# Reading a minibinder interface on a tetratricopeptide-like helical protein, round by round

Target, a tetratricopeptide-like helical protein from Chlorella (possibly one domain of it): MQAVFASSVRAVAPQRASRRPANSQQRQQARRQLTVRAAGDFVPSEAARVDPEDAKGAIAIGLKFTNAGNWAQGQEYFERALELPGTGLKRWRDKPPALSTGELTAALYNIACCRSRLGDIDNGLVALAGCVEQGYRDFRQLRSDPDLEALRADERFEGLMRRFERQETQEKKGFLGLF
Starting binder, a 72-residue minibinder: MPSEAELRAMYREVLNASRQRYVNSDGDLPEEEVEIVKSLRRAYEAYQQSGSEEAARQVEHYYRAYLAYLKQ

Folding the sequences together gives this model.
Amino acid sequence: MQAVFASSVRAVAPQRASRRPANSQQRQQARRQLTVRAAGDFVPSEAARVDPEDAKGAIAIGLKFTNAGNWAQGQEYFERALELPGTGLKRWRDKPPALSTGELTAALYNIACCRSRLGDIDNGLVALAGCVEQGYRDFRQLRSDPDLEALRADERFEGLMRRFERQETQEKKGFLGLF
Amino acid sequence: MPSEAELRAMYREVLNASRQRYVNSDGDLPEEEVEIVKSLRRAYEAYQQSGSEEAARQVEHYYRAYLAYLKQ
């Protein structure tokens, strides 16, 4: 599934495959700003969603929502992940483990994306800074990810990126050396 | 003695505050602030591994040092 369903409307390929896709596309275009029909409405029923038991479960559910364009629900699950057991640091008295670095960066990155899409720029930038502080280093993706466009438009973004990139070679110093 | 939930809240409050300050500054965080936050992180990780009263006191100590630093 590429795009179109995937990412694109397959204009030429069997566009009249079983139904009249053209009709659906016209409706989708006319109502684009209300909902992303294909993306936002394809998530599993909310009634089937119960509390995830661990951070990876919450992240997986959040990704299903954001892949479908539901940024508000996705954010709720990524925030939830920060409160759930992870697969990282083993804790005393056999308590559930803390989140691993991977789980922390995945949750924070996706929170930044959700907040960007929802227009919460201040808190989106805070989540982004937290993601990089926790070890995320793919700065090319930060500059190109469509879901971070609103954060990139904020006047603070380039200053943050310059500081992130400068500090990468000195990870034991400054904000990125908080480990 | 602060509870586990209180120690976690102290840690998260400092992390969030330092991230907010970093986002809203033109430069890096001052070295003094960075050292306090690093010390708090080390103390909190030690607490998560041991549950010891000493680690818990260190978390609370660096939390209060951070608040005092911010009030300068």
């Amino acid at each position: 599934m590429q795009a179109v369903f995937a990412s694109s409307v397959r204009a030429v390929a069997p566009q009249r495959a079983s139904r009249r896709p053209a009709n659906s596309q016209q409706r989708q275009q006319a109502r684009r700003q209300l909902t992303v029909r294909a993306a936002g409405d394809f998530v599993p029923s909310e009634a089937a969603r119960v509390d995830p038991e661990d951070a990876k479960g919450a992240i997986a559910i959040g990704l299903k929502f954001t892949n479908a364009g539901n940024w508000a629900q996705g954010q709720e699950y990524f925030e939830r992940a920060l409160e759930l057991p992870g697969t990282g640091l083993k804790r005393w008295r056999d308590k559930p483990p803390a989140l691993s670095t991977g789980e922390l960066t995945a949750a924070l990155y996706n929170i930044a994306c959700c907040r960007s899409r929802l227009g919460d720029i201040d808190n989106g930038l805070v989540a982004l800074a937290g993601c990089v502080e926790q070890g995320y280093r793919d700065f090319r993706q930060l500059r190109s990810d469509p879901d971070l466009e609103a954060l990139r438009a904020d006047e603070r973004f380039e200053g943050l990126m310059r500081r992130f990139e400068r500090q990468e070679t000195q990870e034991k110093k400054g904000f990125l050396g908080l480990f | 003695m602060p509870s586990e939930a209180e120690l976690r809240a102290m840690y998260r409050e400092v992390l969030n505050a330092s991230r907010q300050r970093y986002v809203n500054s033109d430069g890096d965080l001052p070295e003094e602030e960075v050292e306090i936050v690093k010390s708090l992180r080390r103390a909190y990780e030690a607490y998560q591994q041991s549950g010891s009263e000493e680690a818990a006191r260190q978390v609370e100590h660096y939390y209060r040092a951070y608040l005092a630093y911010l009030k300068q």

Tetratricopeptide-like repeats are built from packed helices, and their surfaces often serve as docking sites for other proteins. In the starting model, the binder used two helices and the loop after the first. Helix 1 ran past several different parts of the target. Near its start, Glu4 formed salt bridges with target Arg91 and Lys95, which sit in a loop, while Arg8 and Arg12 both paired with target Glu83. Further along, Arg19, Gln20, Tyr22 and Val23 lay against target helices containing Leu125, Val126, Gly130, Glu133, Leu160, Arg163 and Phe164. Binder Asn24 hydrogen-bonded to target Arg156, and the loop residues Ser25, Gly27 and Asp28 continued the contact at target Arg163 and Gln167. From helix 2, Arg41 reached target Glu133, and Gln48 and Gln49 covered target Leu89.

All structures and effects described here were computed from models of the interface; none was measured in an experiment. Each round tested one or more mutations on the incumbent, meaning the best design so far, and a change was kept only if it improved the prediction.

## Along helix 1

Round 1 tested Arg19 to Glu, in the second half of helix 1. The mutation is predicted to be very harmful, and the incumbent stayed. Arg19 had packed against target Val126 and Gly130 and formed a salt bridge with target Glu133. With Glu there, the model no longer placed the side chain reliably against the target. A likely reason is charge: the mutation set a negative side chain where the partner, Glu133, was also negative.

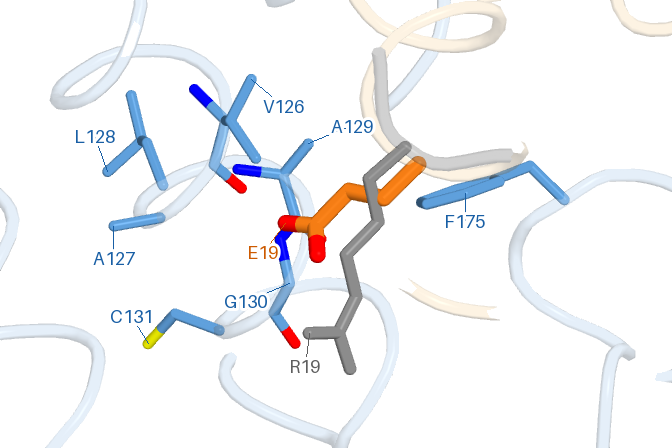
Close-up of Arg19 to Glu, laid onto the earlier design's pose, with the old side chain in gray, the new one in orange and target residues including Val126, Gly130 and Cys131 in blue. Dashes in these pictures mark polar contacts in a single prediction; the discussion ignores those that don't recur across predictions.

Round 2 took Glu4, near the start of helix 1, to His. Computed binding went down sharply, so Glu4 remained. Glu4 had bridged target Arg91 and Lys95 and also packed on Lys95. His4 kept only the packing, and the backbone hydrogen bond between binder Gln48 and target Trp92 disappeared as well. This patch of the target is positively charged, and His probably could not replace the negative charge that had suited it.

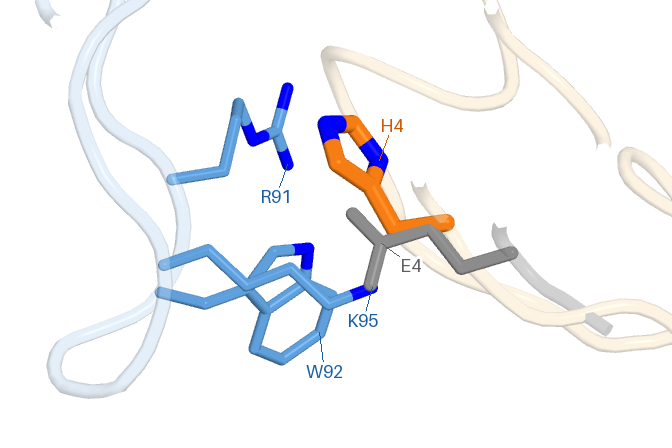
Close-up of Glu4 to His, with target Arg91, Trp92 and Lys95.

Round 3 changed Arg12, in the first half of helix 1, to Ser. This too is predicted to be strongly harmful, and the mutation was dropped. Arg12 had held a salt bridge with target Glu83, whereas Ser12 had no dependable position in the model. Ser is short and uncharged, so it could not have kept that bridge, although the loss of one contact may not be the whole story.

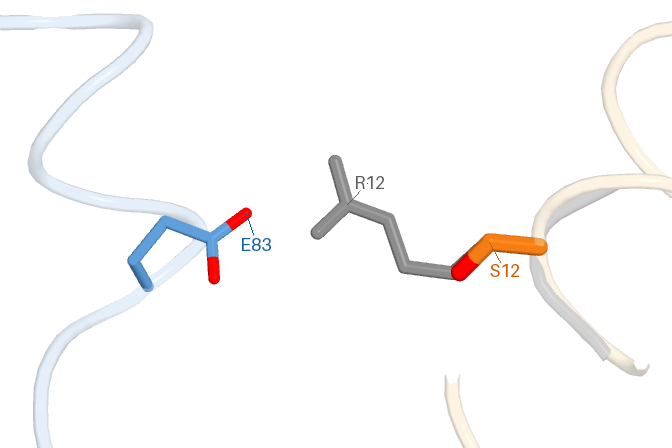
Close-up of Arg12 to Ser, laid onto the earlier design's pose, with target Glu83.

In round 4 the mutation was Gln20 to Met, next to Arg19 on helix 1. It is predicted to be harmless, with no real gain, and the incumbent kept Gln20. Gln had packed on target Val126; Met did the same and also touched target Asp122. The two side chains are similar in length, which may be why the swap mattered so little.

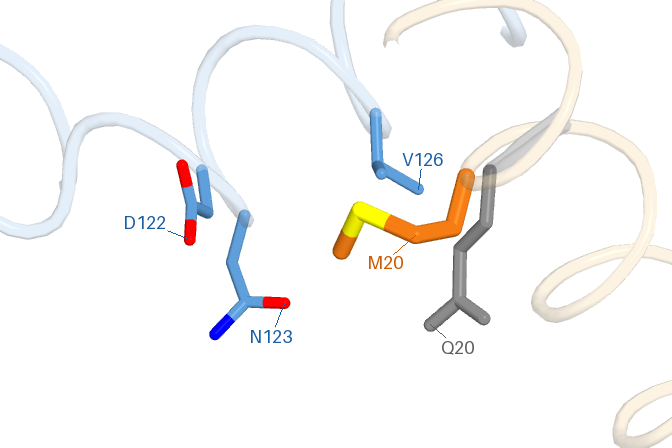
Close-up of Gln20 to Met, with target Asp122, Asn123 and Val126.

## Helix 2 and the middle of helix 1

Round 5 moved to helix 2, with Arg41 to His. Computed binding fell by a wide margin, and Arg41 stayed in place. Before the change, Arg41 had formed a salt bridge with target Glu133, the same acidic residue that Arg19 engaged from helix 1. Afterward, the model gave His41 no settled contact. His is shorter than Arg and often uncharged, so it was probably a poor substitute in that pairing.

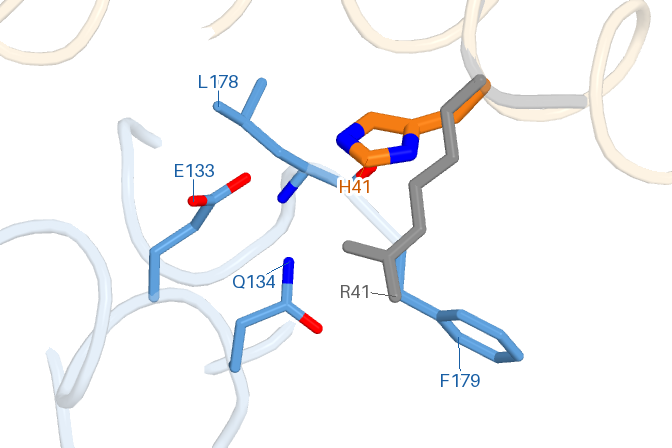
Close-up of Arg41 to His, laid onto the earlier design's pose, with target Glu133, Gln134, Leu178 and Phe179.

Round 6 returned to helix 1 with Asn16 to Ser. The prediction was again much worse, and the mutation was rejected. Here the contacts do not account for the result: Asn16 had only grazed target Val126, and Ser16 was not placed with confidence at all. So large a drop from so slight a contact is best left unexplained.

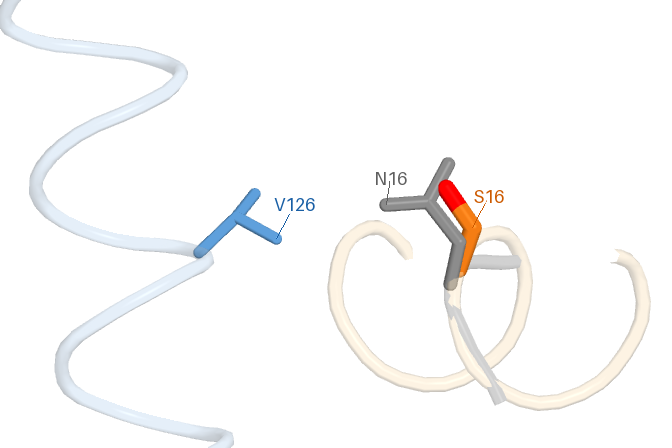
Close-up of Asn16 to Ser, laid onto the earlier design's pose, with target Val126.

## The end of helix 1 and the loop

Round 7 tested Tyr22 to Leu, close to the end of helix 1. The mutation is predicted to be helpful, and the design carrying Leu22 became the new incumbent. Tyr22 had packed on target Leu160, Arg163 and Phe164. Leu22 kept Leu160 and Phe164 but gave up Arg163, while the hydrogen bond from the residue's backbone to Arg163 survived. Neighboring Val23 lost its packing on Leu160. Leu is wholly nonpolar, which plausibly suited the two greasy target residues it still touched.

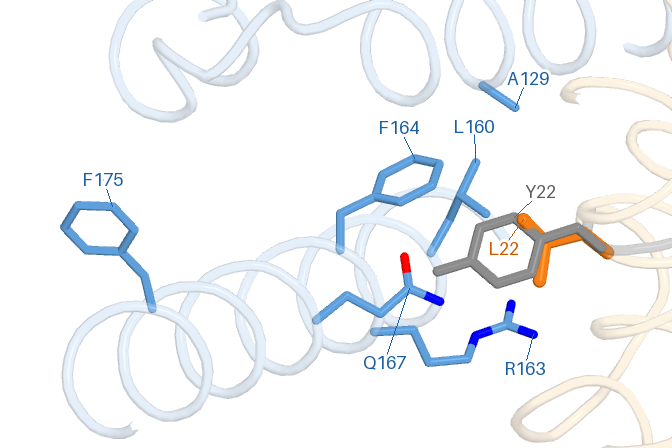
Close-up of Tyr22 to Leu, with target Leu160, Arg163, Phe164 and nearby residues.

Round 8 came back to Arg19, this time as Asn. Computed binding dropped steeply, and Arg19 was retained. In this incumbent, Arg19 packed on target Val126, Ala129 and Gly130 and still bridged Glu133; Asn19 settled into none of those contacts. Asn is not negative, so the repulsion suggested for Glu cannot be the reason here. More likely, Asn was too small to cover the same surface and had no charge to offer Glu133.

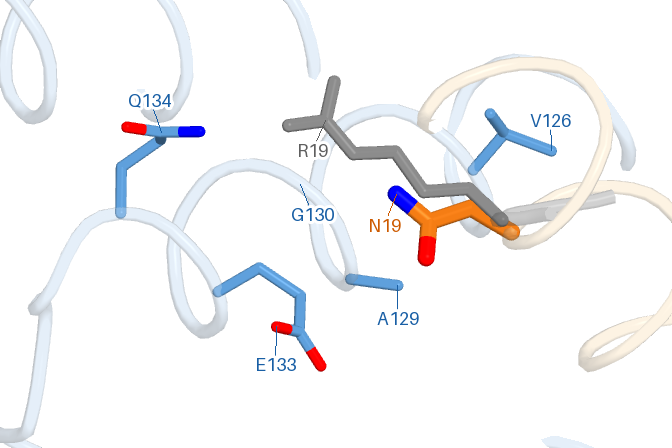
Close-up of Arg19 to Asn, with target Val126, Ala129, Gly130, Glu133 and Gln134.

Round 9 put Trp in place of Gly27, in the loop after helix 1. The effect is predicted to be severely harmful, and Gly27 was kept. Gly27 had no side chain to offer; its contribution was a backbone hydrogen bond to target Arg163. With Trp the model lost its firm placement of this residue. The bulk of Trp may have been hard to fit where the loop ran close to the target.

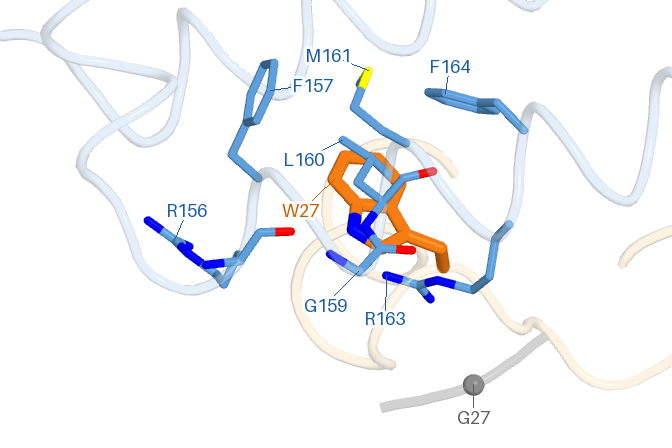
Close-up of Gly27 to Trp, laid onto the earlier design's pose, with target residues including Arg156, Leu160, Arg163 and Phe164.

Round 10 combined two mutations, Leu22 to Ile on helix 1 and Ser50 to Ala on helix 2. Together they are predicted to be very harmful, and neither was carried forward. Leu22 had packed on target Leu160 and Phe164 and held its backbone hydrogen bond to Arg163, while Ser50 had only brushed target Trp92. Neither replacement was confidently positioned. Ile is as nonpolar as Leu, so if position 22 was at fault, side-chain shape probably mattered there as well as greasiness. The round cannot say which mutation did the damage.

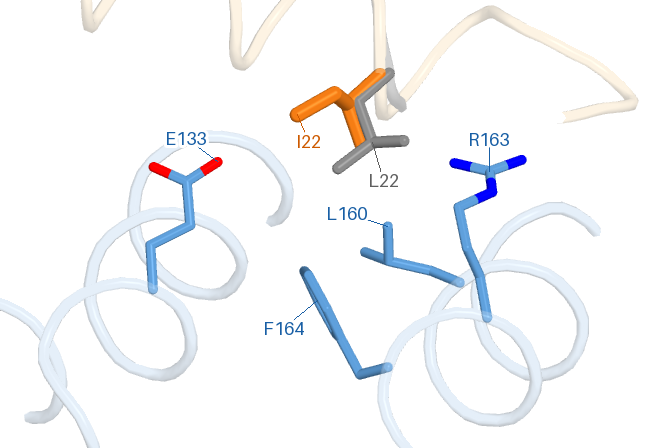
Close-up of Leu22 to Ile, with target Glu133, Leu160, Arg163 and Phe164.

Round 11 lengthened Asp28, in the loop, to Glu. Computed binding went down greatly, so Asp28 stayed. In the incumbent, Asp28 formed a salt bridge with target Arg166, and the model could not place Glu28 securely in its stead. Both residues are negative, so charge alone was evidently not enough; the extra length of Glu may have been what fitted badly.

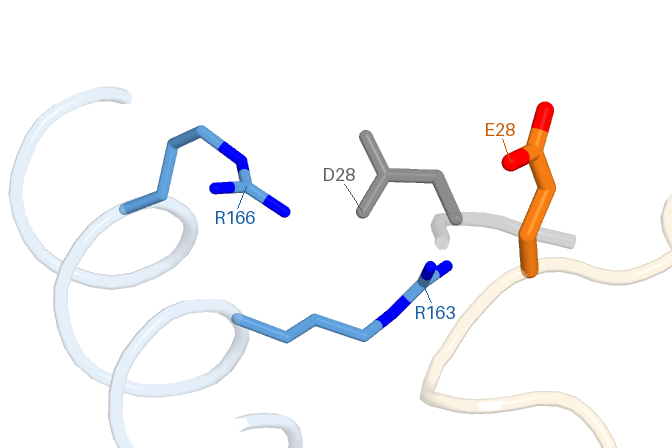
Close-up of Asp28 to Glu, with target Arg163 and Arg166.

Round 12 again paired two mutations: Arg8 to Gly, early in helix 1, and Gly27 to Asp, in the loop. The pair is predicted to be helpful, and both entered the incumbent. On contacts alone this is surprising. Gly8 lost the salt bridge to target Glu83, Arg12 lost its own bridge to the same residue, and Gln20 no longer packed on Val126. Asp27 simply kept the backbone hydrogen bond to Arg163. A negative side chain near that positive residue might have helped, but the model showed no salt bridge to support the idea, and the two mutations were never separated. The result also tempers round 3, since the Arg12 bridge was lost here without an overall penalty.

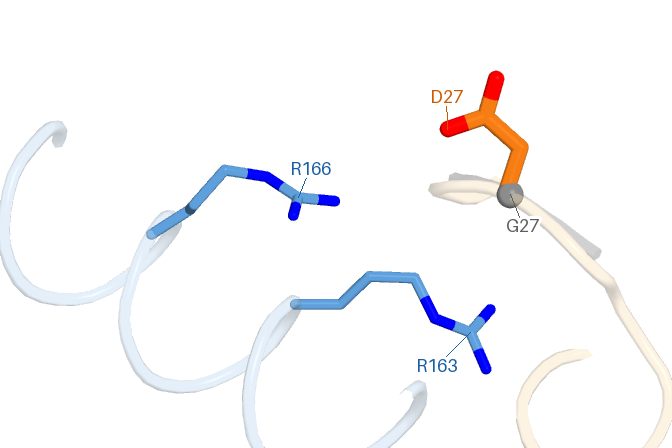
Close-up of Gly27 to Asp, with target Arg163 and Arg166.

## Position 19 and the far part of helix 2

Round 13 changed Arg19 to Trp. It is predicted to be helpful, and Trp19 joined the incumbent. Arg19 had packed on target Val126, Ala129, Gly130 and Glu133 and bridged Glu133. Trp19 let go of Ala129 but added Leu108 and Gln134, and a hydrogen bond to Glu133 took the place of the salt bridge. Gln20 regained Val126, while Leu22 lost its packing on Leu160 and Phe164, and Asp28 its packing on Arg163. The broad aromatic surface of Trp probably made up for the missing charge, something neither Glu nor Asn could do.

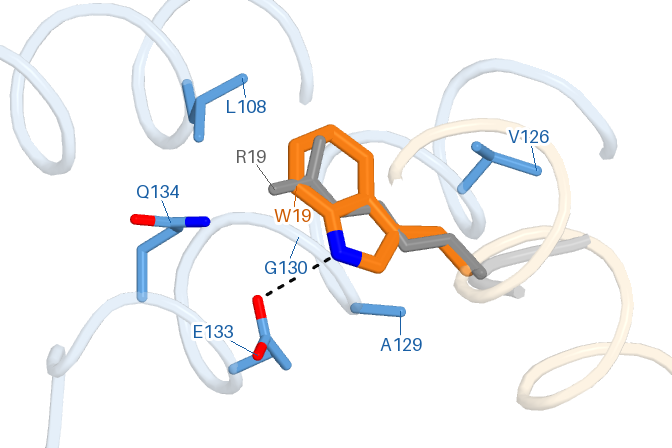
Close-up of Arg19 to Trp, with target Leu108, Val126, Ala129, Gly130, Glu133 and Gln134.

Round 14 tested Gln48 to Arg on helix 2. Computed binding fell heavily, and Gln48 was kept. Gln48 had packed on target Leu89 and Arg91 and shared a backbone-to-backbone hydrogen bond with Trp92. Arg48 made only a glancing contact with Trp92, and adjacent Gln49 came away from Leu89. A positive side chain beside target Arg91 was probably unwelcome.

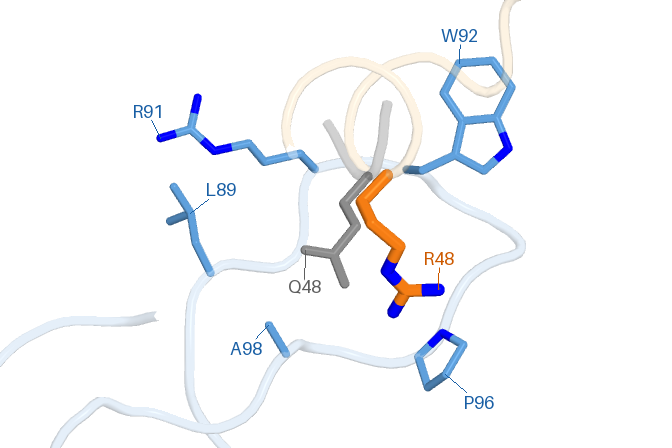
Close-up of Gln48 to Arg, with target Leu89, Arg91, Trp92, Pro96 and Ala98.

Round 15 replaced Tyr47, also on helix 2, with Gln. The change is predicted to be neutral, and the incumbent was left as it was. Tyr47 had made only marginal contact with target Trp92, and so did Gln47, which fits the flat result. Around it, Glu4 exchanged its salt bridge with Lys95 for a hydrogen bond to Trp92, and Gln48 lost its packing on Leu89.

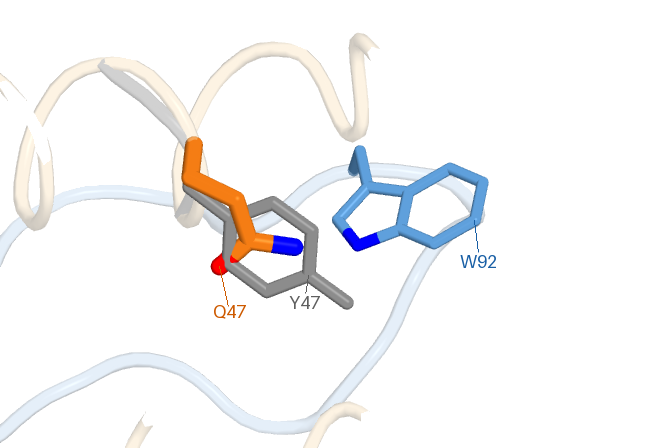
Close-up of Tyr47 to Gln, with target Trp92.

The best design overall was therefore the one from round 13, carrying Gly8, Trp19, Leu22 and Asp27. It is predicted to be far better than the starting binder, with a confidently modelled interface.

Final binder: MPSEAELGAMYREVLNASWQRLVNSDDDLPEEEVEIVKSLRRAYEAYQQSGSEEAARQVEHYYRAYLAYLKQ

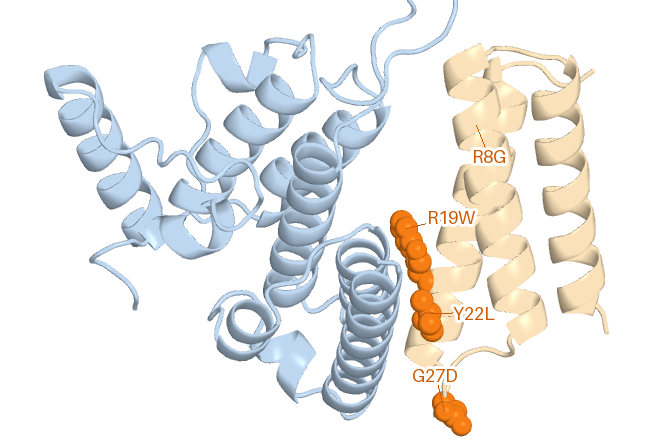
The whole final complex, with the target in pale blue, the binder in pale orange and the side chains that differ from the start as orange spheres.

## What this target wants from a binder

The predictions favored a large side chain at position 19, able to spread over target Val126 and Gly130 and still engage Glu133. Trp did this best, Arg served, and Glu and Asn did not. At position 4 they favored a negative charge facing target Arg91 and Lys95, and at position 41 a positive one facing Glu133; His was a poor stand-in at both. Gln48 was best left alone, and a positive charge there looked costly.

At position 22, Leu was favored over Tyr, though its side-chain packing was gone from the final model and only the backbone hydrogen bond remained. Ile looked risky, but it was tested only alongside Ser50 to Ala. In the loop, Asp28 was preferred to the longer Glu, and Trp at position 27 was to be avoided. Asp27 was acceptable together with Gly8, with the credit unassigned between them. Val23, Asn24, Ser25 and Gln49 also touched the target in the final model but were never mutated, so their importance is still an open question. Positions 20 and 47 tolerated the one change tried at each, while the losses at 12 and 16 advise caution even where contacts look thin or dispensable.